# Edits to a nanobody against BolA

A tyrosine projecting from a helix marked the binding site on the target, the cell division protein BolA from Gammaproteobacteria. The site spanned helical residues, a short loop and a neighbouring strand. All structures and effects described here were predicted, and no binding measurements contributed.

Target sequence: MTQLNNEIIQQKLREKISDAAEIRVAFDGSKAHIIVVLEAFASMRRIQKQQLIYGALEAEIADGSIHAVTMETLTPEEWDKVKMFR

Starting nanobody sequence: QVQLQESGGGLVQAGGSLRLSCAASEHTFSVLAMGWFRQAPGKEREFVAAIQWSDGKTYYADSVKGRFTISRDNAKRTQYLQMSSLKPEDTAVYYCAALISPFDGGVVYSYTYWGQGTQVTVSS

Residues were numbered sequentially along each chain, not by an antibody scheme. The target's tyrosine, Y54, was initially contacted by binder residues L32 in CDR1, Q52 in CDR2, and L99 and Y109 in CDR3. Every edit was made to the binder and compared with the parent sequence, meaning the best design up to that trial.

Trial 1. G105K, in CDR3, left predicted binding about the same. The glycine backbone had hydrogen-bonded to target R46, whereas the lysine made no lasting contact with the target. That bond therefore appeared dispensable. The edit was not kept.

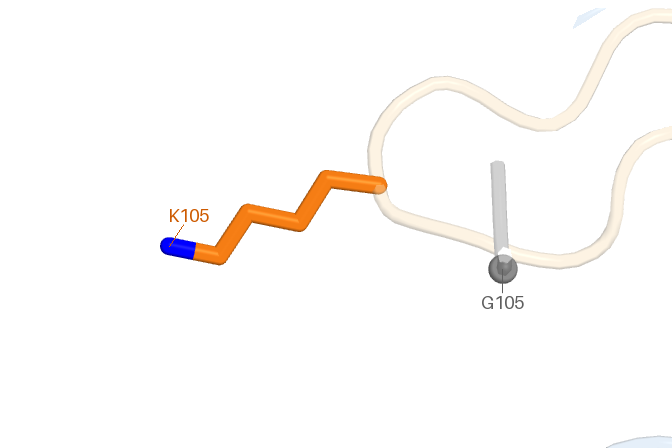
G105K, with the old binder laid onto the new pose and the old side chain gray and the new orange; target residues, blue in close-ups, are too distant to be drawn. Throughout, dashed lines are the polar contacts of just the one model drawn; only those that persist from model to model count as bonds in the text.

Trial 2. Y59N/G106D was predicted to bind far worse and gave no reliable pose. In CDR2, Y59 had hydrogen-bonded to target E58 and lain against E58, A59 and A62, while G106 in CDR3 had only grazed target R46 and Q50. Asparagine could hardly cover the same surface as the ring, and aspartate may have constrained the loop, but the two effects were not separable.

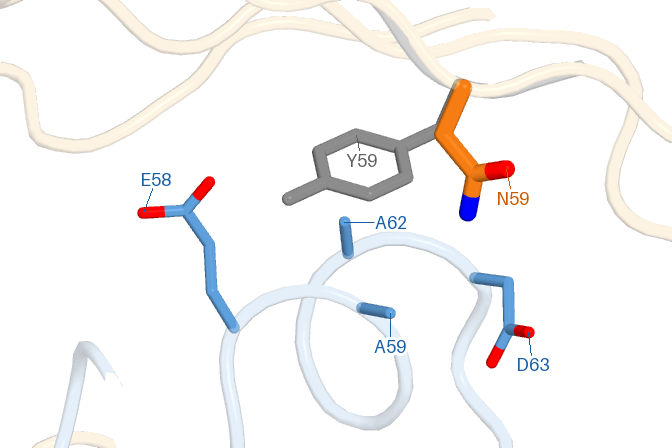
Y59N laid onto the earlier pose, with target E58, A59, A62 and D63.

Trial 3. Y111F was predicted to diminish binding sharply, leaving no credible model of the complex. This CDR3 tyrosine had rested on target A62 and hydrogen-bonded to its backbone. Phenylalanine lacks only the hydroxyl, which suggested that the ring needed this polar anchor.

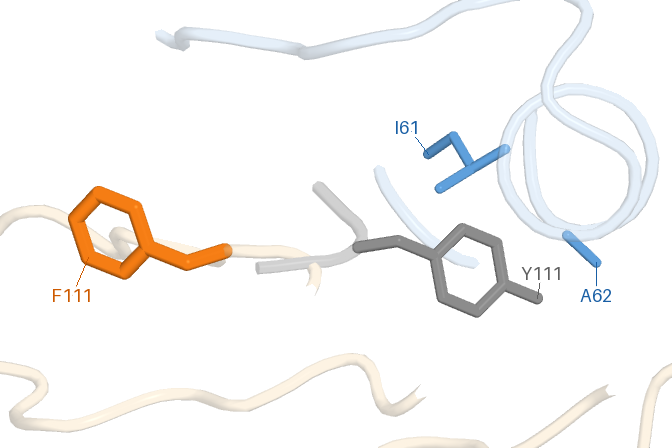
Y111F laid onto the earlier pose, with target I61 and A62.

Trial 4. With Q52D, predicted binding was much weaker, and the binder could not be placed reliably. Q52 had hydrogen-bonded to target Y54 and leaned on E58. The shorter aspartate may have failed to reach the tyrosine while bringing a negative charge close to the glutamate.

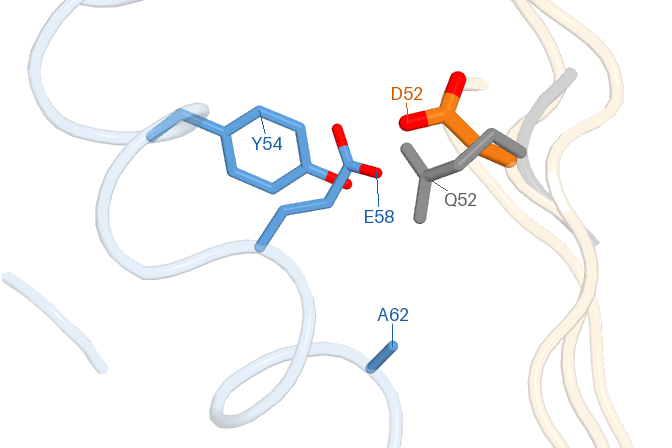
Q52D laid onto the earlier pose, with target Y54, E58 and A62.

Trial 5. G106L/Y111W was predicted to bind far worse, with no dependable pose. It added bulk where the glycine had brushed target R46 and Q50, and removed the tyrosine that bonded to the backbone of target A62. Loss of the hydroxyl could account for the result, as in trial 3, although the leucine may also have contributed.

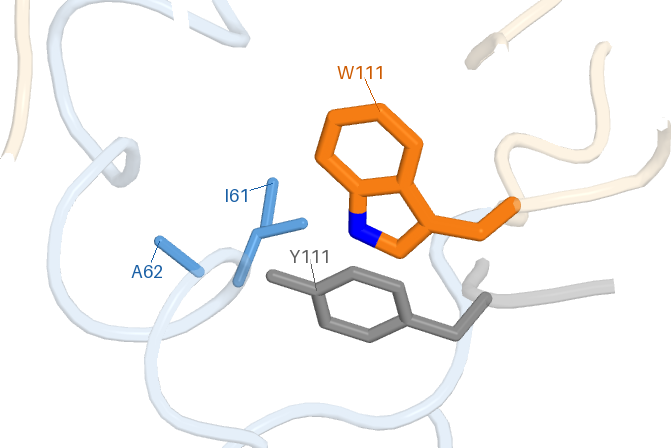
Y111W beside target I61 and A62.

Trial 6. V107T/S110T, both in CDR3, was predicted to boost binding. V107 had packed against target Q50 and M71, whereas T107 formed a backbone-to-backbone hydrogen bond with M71. T110 retained the serine's contact with target A68 and added a hydrogen bond to the backbone of H67. Binder framework residue F47 lost its contact with target A62. Threonine is both polar and suited to extended backbone, so the pair may have improved alignment with the target strand, though neither edit could be credited alone. This variant became the parent sequence.

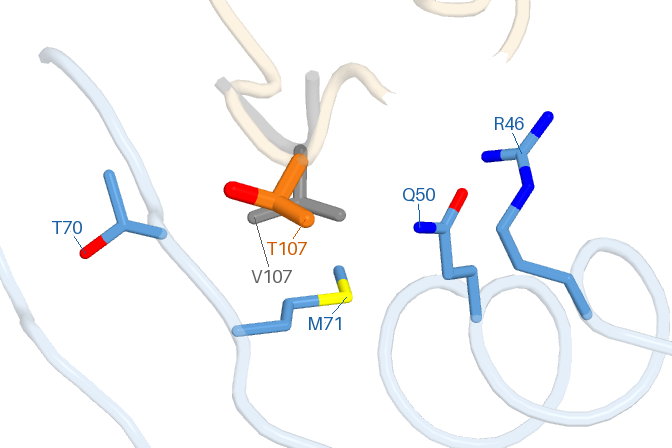
V107T among target R46, Q50, T70 and M71.

Trial 7. Q52W was predicted to bind worse. In the parent sequence, Q52 had hydrogen-bonded to both Y54 and E58 of the target. Tryptophan kept the E58 bond and packed against Y54, E58 and I61, but lost the bond to Y54. Contacts also shifted in CDR3, where binder Y109 came away from target Q50. The added nonpolar surface apparently did not make up for these losses, and the edit was dropped.

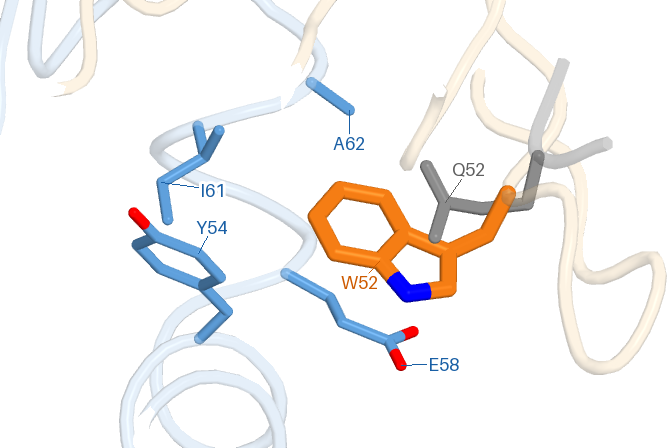
Q52W with target Y54, E58, I61 and A62.

Trial 8. Predicted binding was far weaker with Y59E, which yielded no trustworthy pose. The edit removed the ring covering target E58, A59 and A62, along with its hydrogen bond to E58. It also put a carboxylate near target E58 and D63, so repulsion probably compounded the lost packing.

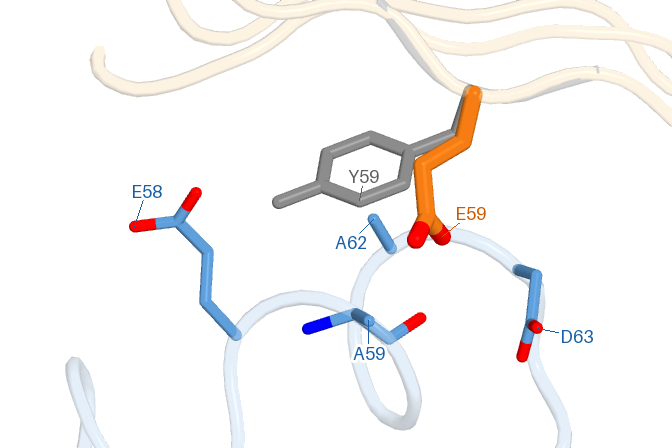
Y59E laid onto the earlier pose, with target E58, A59, A62 and D63.

Trial 9. L99N was predicted to diminish binding greatly, and no convincing complex emerged. L99, in CDR3, had sat against target Y54 and I61. A smaller, polar amide was presumably a poor match for this hydrophobic patch.

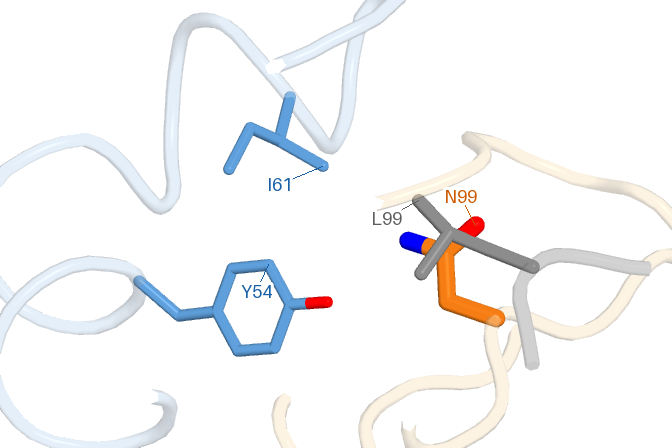
L99N beside target Y54 and I61.

Trial 10. T110R made no appreciable difference to predicted binding. Arginine still touched target A68 but lacked the threonine's hydrogen bond to the H67 backbone. The position evidently had room for a long, charged side chain, and the bond did not seem essential. The parent sequence kept T110.

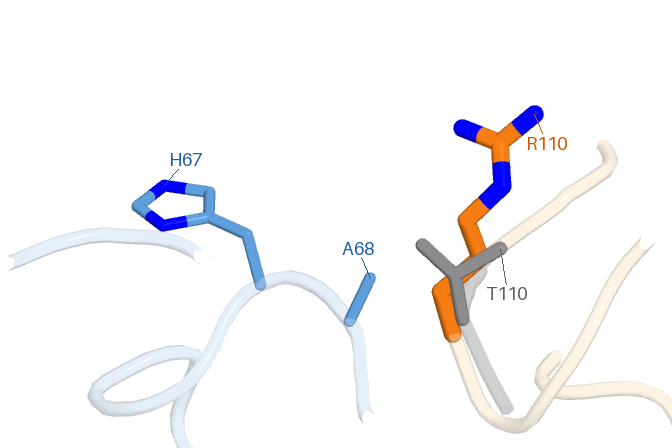
T110R beside target H67 and A68.

Trial 11. V108L, in CDR3, was predicted to bind better. Both side chains packed against target T70, so the visible changes lay elsewhere. Binder T107 gained packing against target M71 and a hydrogen bond to its backbone, and binder F47 regained target A62, while binder Q52 stopped packing against target Y54. The longer leucine may have seated the loop more snugly along the strand. The edit was carried into the parent sequence.

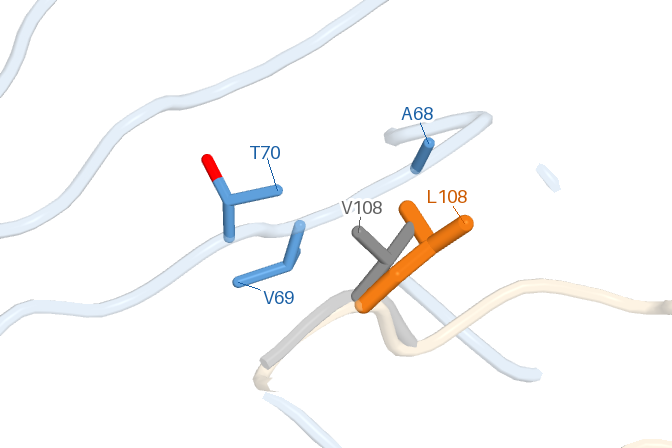
V108L alongside target A68, V69 and T70.

Trial 12. With G105E, predicted binding was weaker. Like the glycine before it, the glutamate only skimmed target R46, and it formed no salt bridge. Binder G106 lost its backbone hydrogen bond to target Q50, and binder T107 and L108 lost their packing against target M71 and T70, respectively. Since lysine had been tolerated here in the starting design, the cost seemed to come from how glutamate affected this loop, not simply from losing glycine. The edit was discarded.

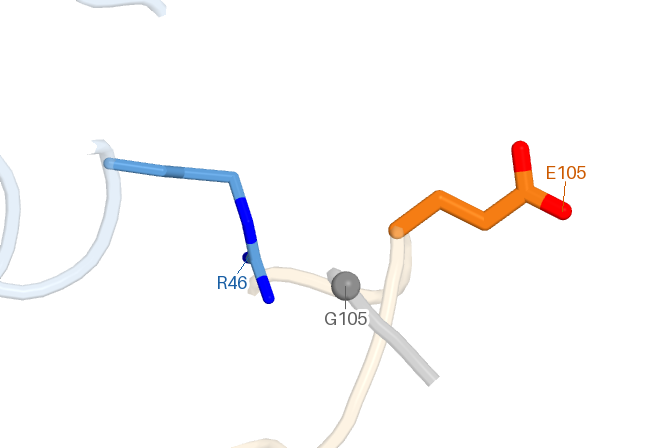
G105E near target R46.

Trial 13. L99F was predicted to bind much worse and produced no reliable pose. Phenylalanine is hydrophobic like leucine, but its rigid ring may not have fitted the space against target Y54 and I61. Together with trial 9, this suggested that shape mattered as well as nonpolar character.

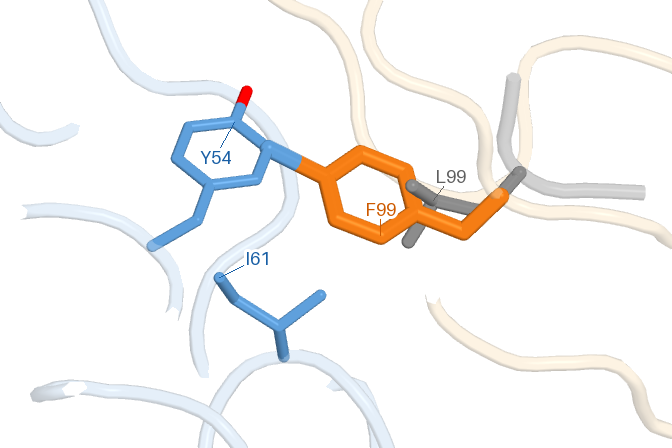
L99F beside target Y54 and I61.

Trial 14. L108V/T110S, which restored two starting residues, was predicted to diminish binding substantially. V108 still touched target T70 and S110 still touched target A68, but the hydrogen bond to the H67 backbone disappeared, as did the bond from binder G106 to target Q50. The reversal at 108 agreed with trial 11. The H67 bond had been lost without cost in trial 10, so the contacts did not fully explain the size of the drop.

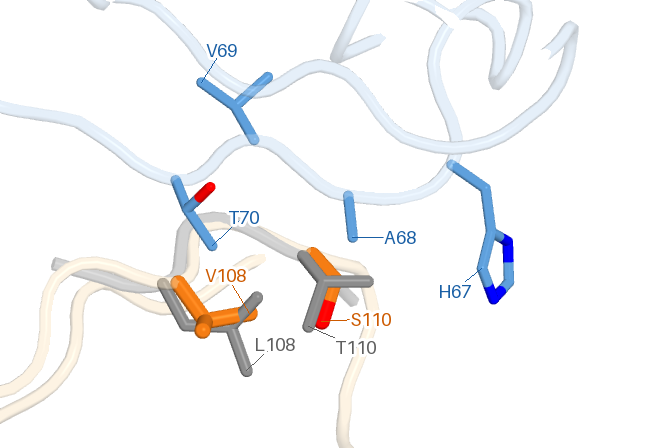
L108V/T110S with target H67, A68, V69 and T70.

Trial 15. For L32S/Y109K, predicted binding was far weaker, and no pose was dependable. L32 had packed against target Y54. Y109 had lain against target Q50, Y54 and M71, hydrogen-bonded to Q50 and paired its backbone with V69. The edits thus removed two nonpolar partners of Y54 at once, and either or both could have been responsible.

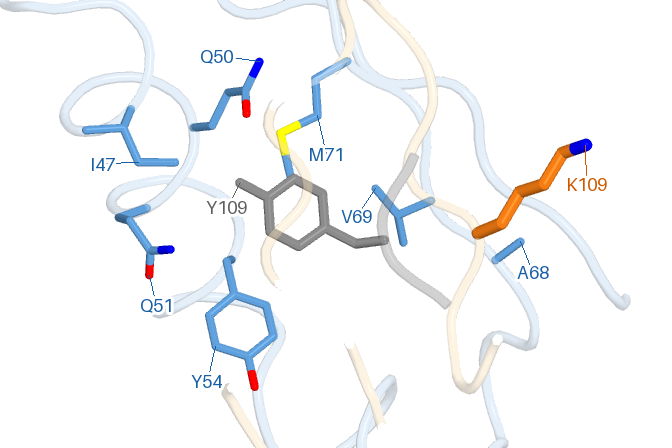
Y109K laid onto the earlier pose, with target residues including Q50, Y54, V69 and M71.

Trial 16. Q52D/L99K was predicted to bind far worse, with no credible placement on the target. It replaced the glutamine bonded to target Y54 and put a charge where leucine had met target Y54 and I61. Q52D alone had been very costly in trial 4, so the lysine's share remained unknown.

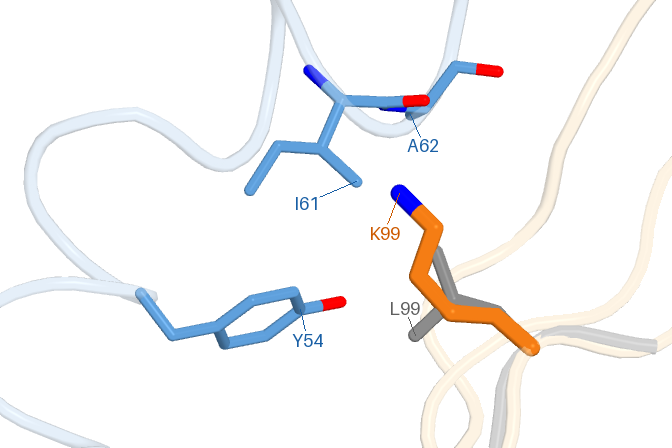
L99K laid onto the earlier pose, with target Y54, I61 and A62.

Trial 17. Q52F was predicted to diminish binding severely, and the pose shifted. Phenylalanine packed against target E58, I61 and A62 but could not replace the glutamine's hydrogen bond to Y54. Binder L99 left target Y54, binder G106 and T107 lost hydrogen bonds, and binder D55 came close to the like-charged target E58. A new backbone bond from binder P102 to target Q50 evidently did not compensate. As with tryptophan, a ring here seemed to unsettle the wider interface.

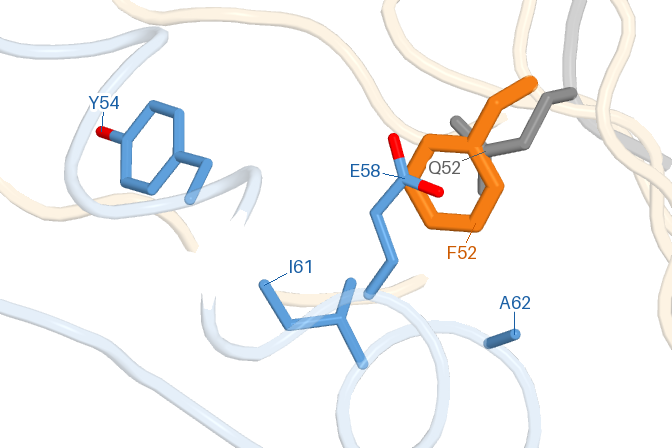
Q52F with target Y54, E58, I61 and A62.

Trial 18. Predicted binding was much weaker with L99M, and the binder moved on the target. Methionine kept the leucine's contact with target I61 but not with Y54, and binder L32 and Q52 also lost Y54. Binder K57 gained a salt bridge to target E58 and binder L108 reached target Y54, without rescuing the design. The branched shape of leucine appeared to hold the arrangement around the tyrosine in place.

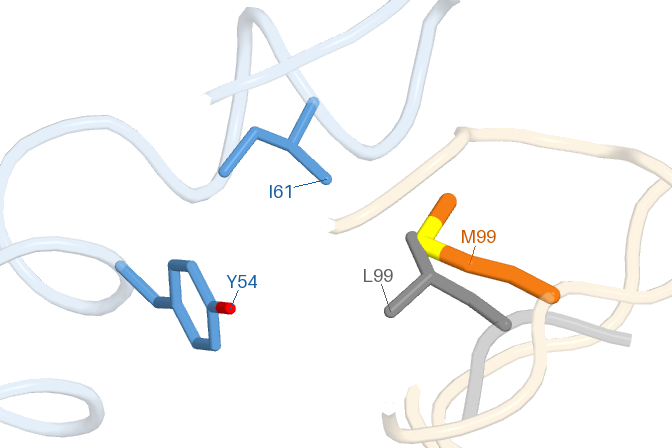
L99M beside target Y54 and I61.

Trial 19. L99F/T107I was predicted to bind far worse and gave no convincing pose. Besides disturbing the contact with target Y54 and I61, it removed the hydroxyl of T107, a residue that had hydrogen-bonded to the backbone of target M71. L99F alone had caused a large loss in trial 13, so the isoleucine could not be judged.

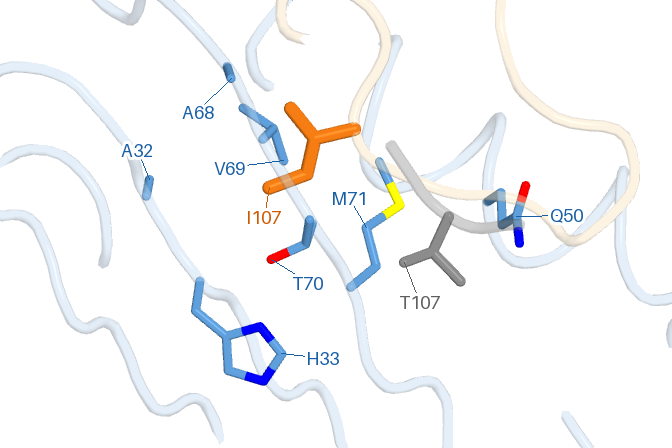
T107I laid onto the earlier pose, with target residues including Q50, V69, T70 and M71.

The best design overall came from trial 11 and carried V107T/V108L/S110T. It was predicted to bind far better than the starting nanobody, and its interface was modelled with confidence.

Final sequence: QVQLQESGGGLVQAGGSLRLSCAASEHTFSVLAMGWFRQAPGKEREFVAAIQWSDGKTYYADSVKGRFTISRDNAKRTQYLQMSSLKPEDTAVYYCAALISPFDGGTLYTYTYWGQGTQVTVSS

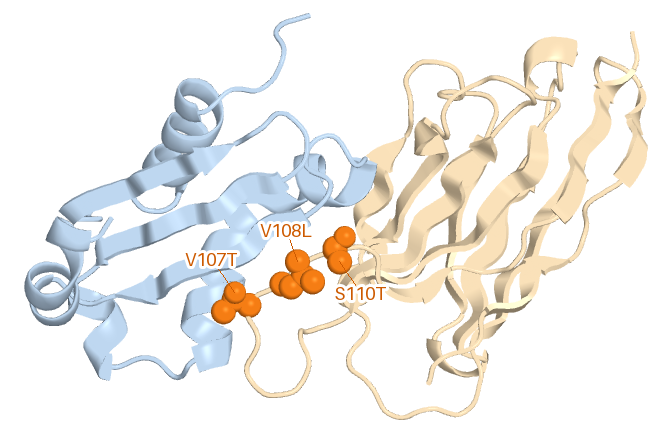
The final complex, with the target pale blue, the binder pale orange and the side chains that differ from the start as orange spheres.

Against the helical part of the site, the predictions favored close-fitting residues: leucine at binder position 99 against target Y54 and I61, glutamine at 52 bonding to Y54, tyrosine at 59 over E58, A59 and A62, and tyrosine at 111 with its hydroxyl directed at the A62 backbone. Binder L32 and Y109 completed the packing around target Y54, although they were tested only together.

Along the target's loop and strand, from H67 to M71, the predictions favored a CDR3 segment that combined backbone hydrogen bonds with modest packing, using threonine at 107 and 110 and leucine at 108. Arginine at 110 and lysine at 105 were tolerated without gain. The changes that the predictions disfavored were acidic residues at binder positions 52, 59 and 105, aromatic rings at 52, loss of the hydroxyl at 111, and every replacement tried for L99, even the hydrophobic ones.